Scientist: The target is 23S rRNA (guanosine(2251)-2'-O)-methyltransferase RlmB, or possibly one domain of it: MIVYGKNPVLELLKSSPQRIEKILIAKKTHLPKELYQVIQDCSAPVIHVEKRKLDKLSGRKQHQGIIAIIRDIEFWDPHELIKGLINNKEVLLIINHVEDPQNLGNIIRSAEVFGVHGVIIPALRSAGITETVIRASQGAIFHLKLSVVKNILNFIRLIKEEGIWIYSLERGGSDINNVTFNFPLALVIGSEGKGISPSILKDSHEIVSIPMFGKVNSLNVASATAIALFKIHNARECLTN

The starting minibinder is: GRTLEEEQAEARRVYERLAREGLTANKLMVQLWTEMGPALRDLQRRSPAASEALKAEMRELIAEYAAQ

Here is the predicted structure of the unmutated complex.
């Protein structure tokens, strides 16, 4: 699999340079100083190639003159991930059925930016972590703990036994400005069109909603997730002060 | 649906059972909210004030537990 673009390759080099099989740089490409430095310190082979080779490898996507080649995305054991939440003020993001690569990449980027401990996706959707998703995340994915589970509802029921609070982000719930967030917690988000299944909603401790005051009655799932994670981050920071 | 008073009594019964399991205060609170989930949702639909009153009672039970 390839990682293309200056920022995604930089974040890969900062997180796990050992996963890089090789780096391809287009001739006459100017790279940021930080990126040059991390490339020089990396043991992976660096090969200078014609721009057209990068165009072909990326399917003519915006590679910005740099591609790193890796084997695949690595997933954490979900049980090991949960151990890091227990007795800590940590946040888990559970992504049910987000299919659009731009939305998924943006959600992953927001999760990293707001200090989410880990991200859970269903095993059926794990193939949706594509080169496009990595690019859309700006490489933030390489700083996150990702896990797959076979069944989201069963996973939710298991982590409740471990003392983890479940909040589902959906319309028709409590105004997020009035919700008391308890930690550790998992935030559940659903599909762009269908939202979160009734069975998951019934197993949630709270259904939380972003109040809307305009004529348009919905938010893009990535925007809604970013707002919710910002509120949760602020709640966590207030507890540490 | 049950009255607020009936749900408060149910919450105390659930609390008393959970309190014998040697749980941390957080785990007990999560389990109490889990078991009372249907009651909280039903009350919220009928009377948001009743739902908040039940949550307040449940928080008092957790405070009692933590003081022991």
């Amino acid at each position: 699999m390839i990682v293309y673009g200056k920022n995604p390759v930089l974040e890969l080099l900062k997180s796990s340079p050992q996963r890089i099989e090789k780096i391809l740089i287009a001739k006459k490409t100017h790279l940021p100083k930080e990126l040059y430095q991390v490339i020089q310190d990396c043991s992976a082979p660096v090969i200078h190639v014609e721009k057209r080779k990068l165009d072909k490898l990326s399917g003519r996507k915006q590679h910005q003159g740099i591609i790193a080649i890796i084997r695949d995305i690595e997933f954490w054991d979900p049980h090991e991930l949960i151990k890091g939440l227990i007795n800590n003020k940590e946040v888990l993001l559970i992504i049910n059925h987000v299919e659009d690569p731009q939305n998924l990449g943006n959600i992953i980027r927001s999760a990293e930016v707001f200090g989410v401990h880990g991200v859970i996706i269903p095993a059926l959707r794990s193939a949706g972590i594509t080169e496009t998703v990595i690019r859309a995340s700006q490489g933030a994915i390489f700083h996150l703990k990702l896990s797959v589970v076979k069944n989201i509802l069963n996973f939710i029921r298991l982590i409740k036994e471990e003392g983890i609070w479940i909040y589902s982000l959906e319309r028709g719930g409590s105004d997020i400005n009035n919700v008391t967030f308890n930690f550790p917690l998992a935030l559940v988000i659903g599909s762009e069109g269908k939202g979160i299944s009734p069975s998951i909603l019934k197993d949630s401790h709270e259904i939380v909603s972003i109040p809307m005051f305009g004529k348009v009655n919905s938010l893009n799932v990535a925007s809604a997730t970013a707002i919710a994670l910002f509120k949760i981050h602020n709640a966590r920071e207030c507890l540490t002060n | 649906g049950r009255t607020l008073e009936e749900e408060q009594a149910e919450a105390r019964r659930v609390y008393e059972r959970l309190a014998r399991e040697g749980l941390t205060a957080n785990k007990l609170m999560v389990q109490l909210w889990t078991e009372m989930g249907p009651a909280l949702r039903d009350l919220q639909r009928r009377s948001p004030a009743a739902s908040e009153a039940l949550k307040a009672e449940m928080r008092e039970l957790i405070a009692e537990y933590a003081a022991q």

All structures and binding outcomes here are computer predictions, not measurements.

The first round is T34I. In the binder's second helix, T34 rests against target K160 and hydrogen-bonds to target H205. Is binding diminished?

Colleague: Yes, it is predicted to be greatly diminished, and the variant cannot be placed reliably on the target. Isoleucine keeps threonine's branched shape but adds bulk and lacks the hydroxyl, which probably costs it the bond to H205.

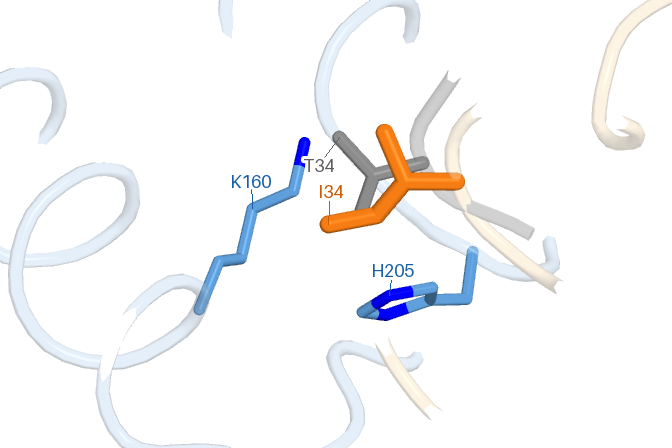
T34I near target K160 and H205, with the old side chain in gray, the new one in orange and target residues in blue. Here and below, any dashes link polar atoms that lie close in one sampled model; the text follows the consensus of the predictions, so the two can differ.

Scientist: How does T34Q, replacing that same threonine beside target K160 and H205, compare with the incumbent, which is still the starting design?

Colleague: It probably underperforms by a wide margin, again with no trustworthy binding arrangement. Glutamine can hydrogen-bond, so polarity alone seems insufficient. Its longer side chain may not fit this spot.

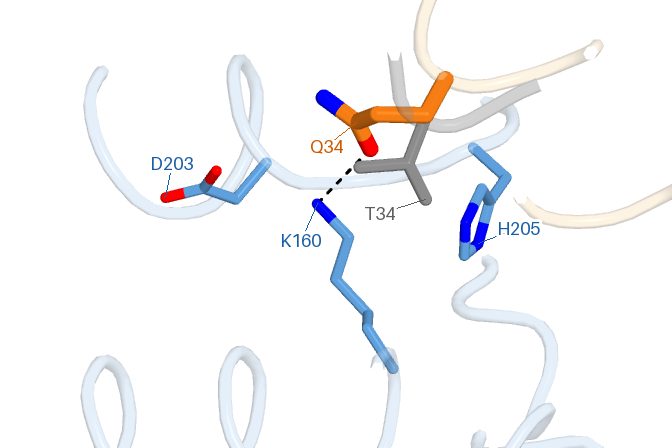
T34Q with target K160, D203 and H205.

Scientist: Binder Q31, on the same helix, hydrogen-bonds to the backbone of target K160. Is Q31M bad news?

Colleague: Yes, predicted binding suffers. The methionine makes no lasting contact with the target. Though similar in length to glutamine, it has no amide, the likely requirement for that backbone bond.

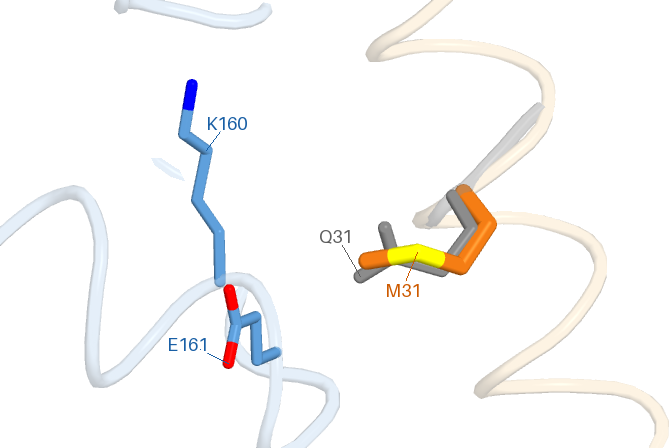
Q31M with target K160 and E161.

Scientist: Binder K27, early in the second helix, lies against target E162. Would you rate K27I positive, negative or null for affinity?

Colleague: Negative, most likely, and the modelled placement becomes uncertain. A long, positively charged lysine plausibly suits an acidic neighbour better than a branched hydrocarbon does, although the original contact is not a salt bridge.

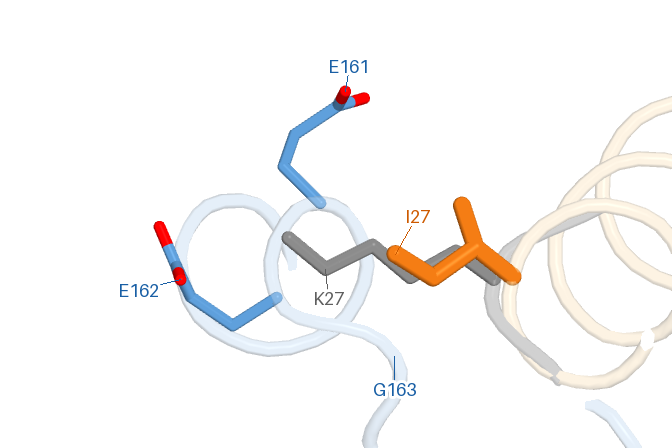
K27I with target E161, E162 and G163.

Scientist: Next door, binder N26 hydrogen-bonds to target W165 and the backbone of target G163. Would N26S be a stronger or weaker candidate?

Colleague: Weaker, the prediction suggests. Serine has no persistent contact, probably because it is too short to bridge those partners. Binder K27 also loses target E162, and binder V30 and Q31 lose target K160. New hydrogen bonds, from binder R41 to the target's S204 backbone and from binder Q44 to target S174, apparently don't compensate.

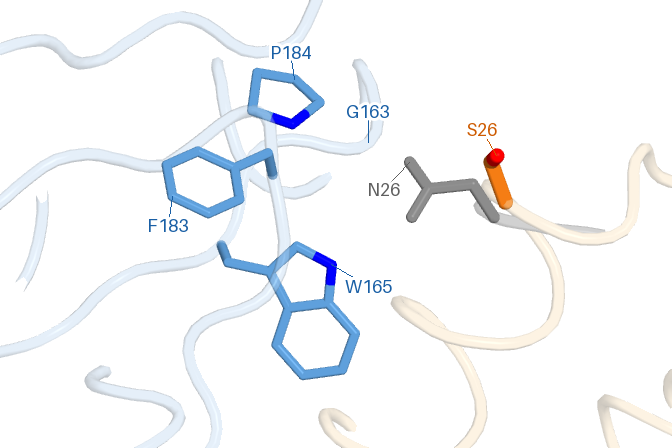
N26S with target G163, W165, F183 and P184.

Scientist: Does N26D, at that same link to target G163 and W165, diminish binding?

Colleague: Yes, sharply in the prediction, with no dependable placement. Aspartate has nearly asparagine's shape, but it is negatively charged and cannot donate a hydrogen bond. The site probably needs a neutral amide that can both donate and accept.

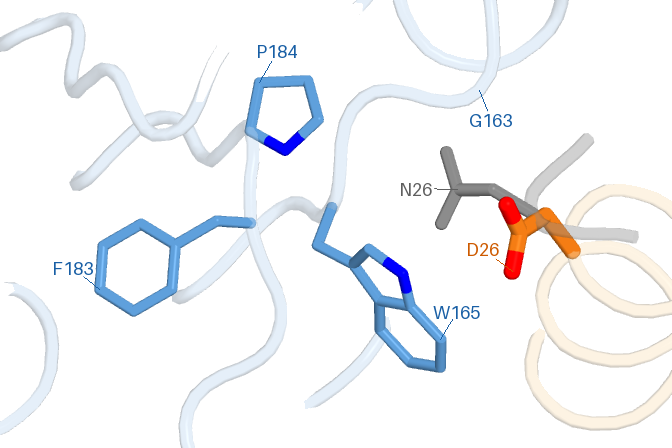
N26D with target G163, W165, F183 and P184.

Scientist: Farther along the helix, binder R41 leans on target K202 and hydrogen-bonds to its backbone. How does R41G measure up to the incumbent?

Colleague: It probably falls far short, and where it would bind is unclear. Glycine removes the whole side chain, including the guanidinium group that suits backbone carbonyls. It may loosen the helix too.

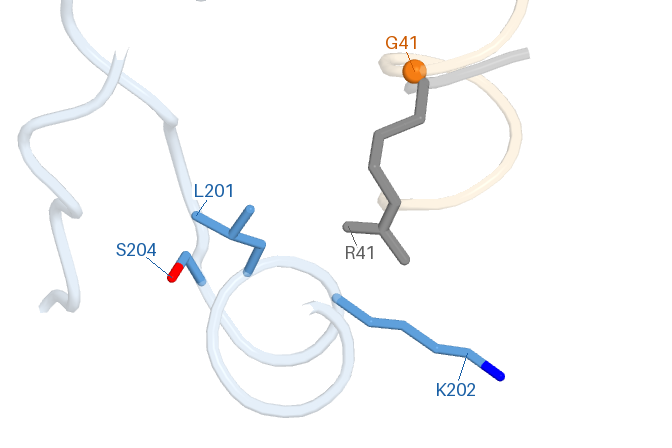
R41G with target L201, K202 and S204.

Scientist: Back to binder Q31 and its bond to the target's K160 backbone. Does Q31R spell trouble?

Colleague: Yes, binding is expected to suffer. The arginine only grazes target E161, forming no salt bridge with it. Arginine can donate hydrogen bonds, so together with the methionine result, this suggests that both glutamine's polar tip and its particular reach matter.

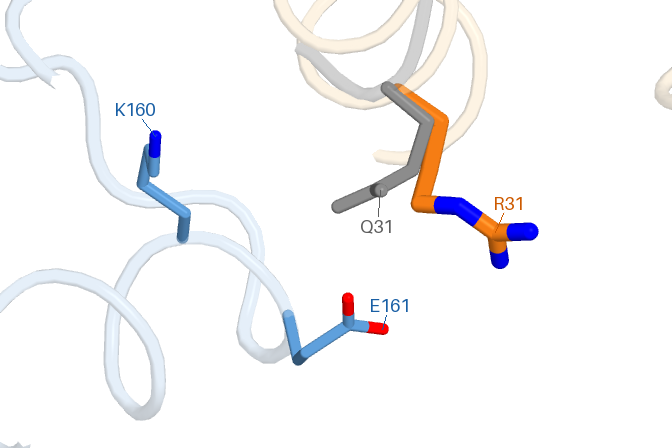
Q31R with target K160 and E161.

Scientist: Binder G37, in the second helix, has no consistent contact with the target. Is G37L positive, negative or null for affinity?

Colleague: Positive, most likely, and it becomes the incumbent. The leucine settles against target H205. Binder W33 now reaches H205 too, and binder R41 adds hydrogen bonds to the backbone of target L201 and S204. Leucine seems to fill vacant space beside the histidine, and it may also steady the helix.

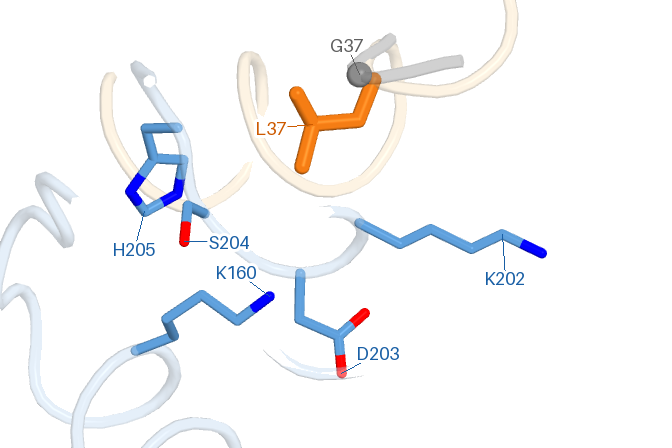
G37L with target K160, K202, D203, S204 and H205.

Scientist: With L37 carried forward, N26L replaces the binder asparagine that bonds to target G163 and W165. Stronger or weaker?

Colleague: Much weaker, by the prediction, and no convincing complex emerges. Leucine is roughly the right size, but its side chain cannot hydrogen-bond. A greasy group is apparently no substitute, even beside a tryptophan.

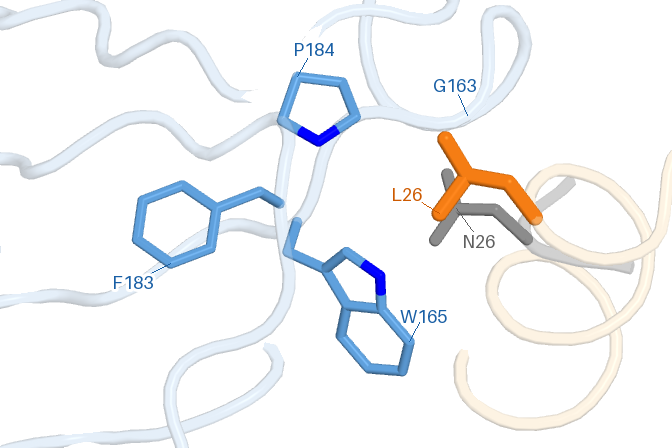
N26L laid onto the earlier design's pose, with target G163, W165, F183 and P184.

Scientist: And if lysine replaces that asparagine between target G163 and W165, is binding diminished in N26K?

Colleague: Yes, predicted binding drops. The lysine finds no stable partner, and binder W33 loses contact with target H205. Lysine can donate hydrogen bonds but cannot accept them, and it is probably too long. Like the other replacements, it points to a need for asparagine's compact amide.

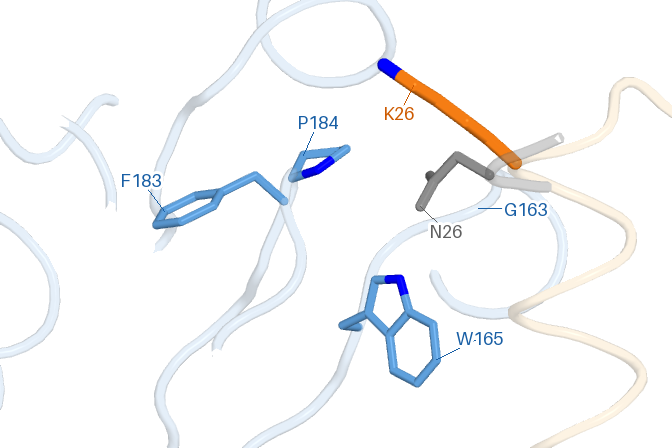
N26K with target G163, W165, F183 and P184.

Scientist: How does K27S, changing the binder lysine that rests on target E162, compare with the incumbent?

Colleague: It probably underperforms badly. Serine merely brushes target G163, and the E162 contact is gone. Both serine and isoleucine give up lysine's length and charge, so either property could be what matters.

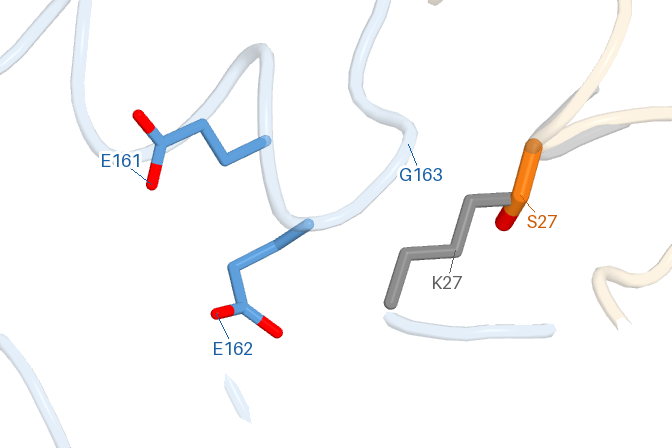
K27S with target E161, E162 and G163.

Scientist: On the binder's third helix, K55 forms a salt bridge with target E206. Is K55R bad news?

Colleague: Yes, modelled binding suffers, even though arginine keeps the salt bridge. Binder W33 loses its contact with target H205. The bulkier head group might shift the fit, but the contacts don't establish why. Preserving charge seems not to be enough.

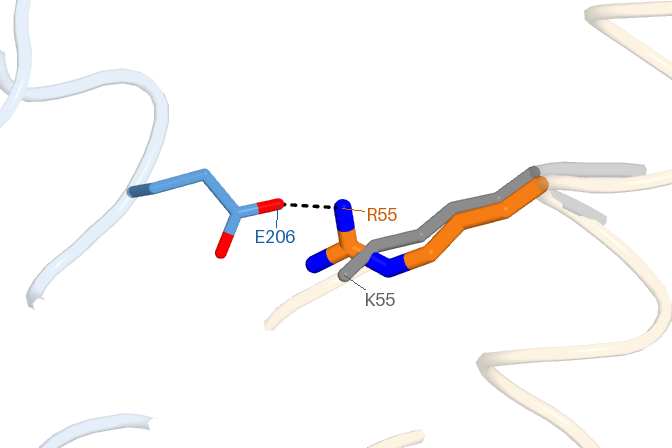
K55R with target E206.

Scientist: Binder V30, in the second helix, nestles against target K160, G163 and W165. How would you rate V30D for affinity?

Colleague: Strongly negative, most likely, with no reliable docking position. Aspartate would put a charge where valine fits against the tryptophan ring. Shedding water there is probably costly, and the nearby lysine doesn't appear to make up for it.

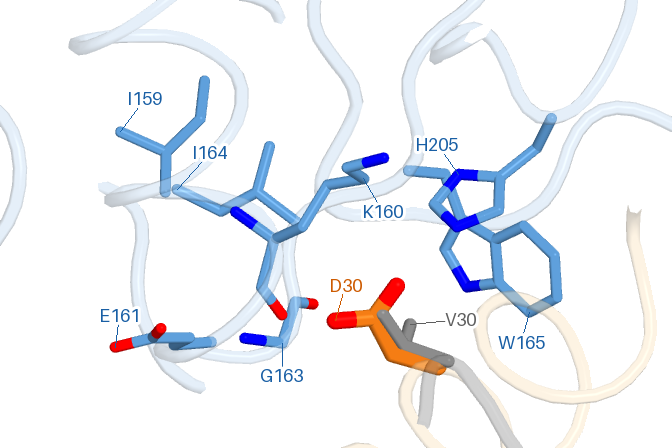
V30D laid onto the earlier design's pose, with target I159, K160, E161, G163, I164, W165 and H205.

Scientist: Binder T24, in the loop before the second helix, has only a glancing contact with target N87. Would T24V be a stronger or weaker candidate?

Colleague: Far weaker in the prediction, and its placement is doubtful. So slight a contact doesn't explain that. Valine swaps the hydroxyl for a methyl, and that hydroxyl may cap the start of the helix, but this is conjecture.

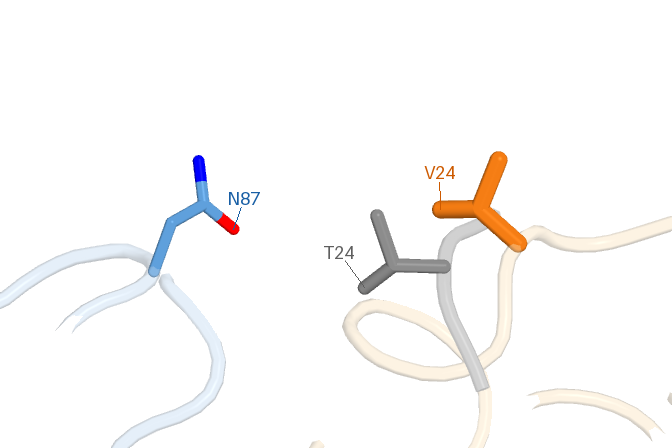
T24V laid onto the earlier design's pose, with target N87.

Scientist: Binder M29, in the second helix, sits against target W165. Is binding diminished in M29Y?

Colleague: No, it is predicted to be enhanced, and this becomes the incumbent, with L37 retained. Tyrosine keeps the W165 contact, while binder W33 gains a hydrogen bond to the target's H205 backbone and a contact with target E206. A broad, rigid ring plausibly suits the target's tryptophan better than flexible methionine, and may help seat W33 one turn away.

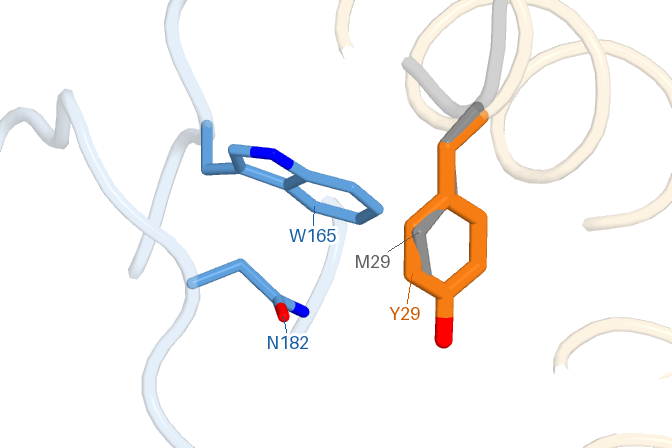
M29Y with target W165 and N182.

Scientist: In this incumbent, binder T34 hydrogen-bonds to target H205. How does T34S compare?

Colleague: It probably underperforms. Serine keeps the H205 bond, but binder V30 and Q31 both lose their hold on target K160. Threonine's methyl may help position this stretch of helix. Given the isoleucine and glutamine results, the site seems to want both a short-reaching hydroxyl and that small branch.

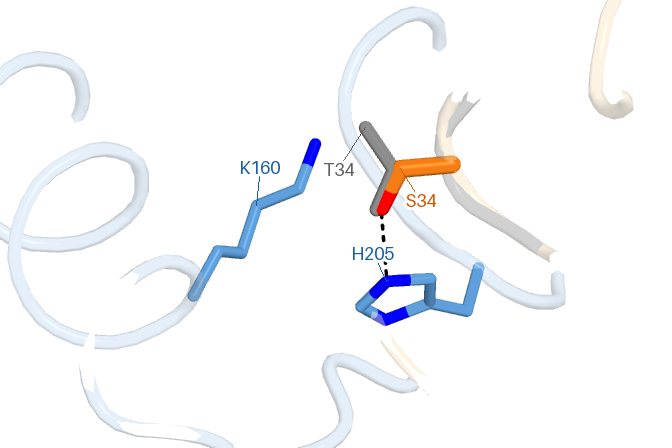
T34S with target K160 and H205.

Scientist: Which design is best overall?

Colleague: G37L/M29Y, which is predicted to bind far better than the starting design and has a confidently modelled interface: GRTLEEEQAEARRVYERLAREGLTANKLYVQLWTEMLPALRDLQRRSPAASEALKAEMRELIAEYAAQ

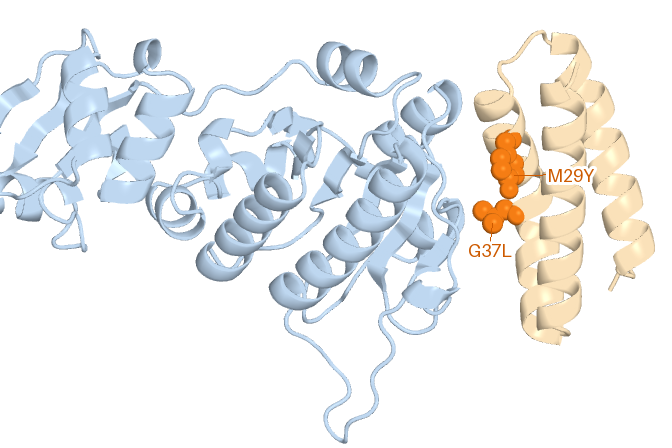
The final complex, with the target in pale blue, the binder in pale orange and the side chains changed from the start as orange spheres.

Scientist: What does this target want from a binder?

Colleague: The predictions favor a helix lying across the target's W165 and H205, with close packing flanked by precisely sized polar groups. Around W165, they favor an aromatic ring at binder position 29 and a compact hydrophobic valine at 30. Leucine at 37 covers target H205. Binder W33 spans target W165, H205 and E206, though its importance is inferred from contacts alone.

Among the binder's polar residues, they favor asparagine at 26 for target G163 and W165, glutamine at 31 for the target's K160 backbone, and threonine at 34 for H205. Arginine at 41 supplies the reach and donors for the backbone of target L201, K202 and S204. Lysines at 27 and 55 suit the target's acidic E162 and E206.

They argue against negative charge at binder positions 26 and 30, glycine at 37 or 41, and trading the polar contacts for hydrophobic ones. Even conservative swaps, such as T34S, K55R and the peripheral T24V, lower predicted binding. The modelled gains come from adding bulk at an unused position and a ring at an existing nonpolar contact, while leaving the hydrogen-bonding residues in place.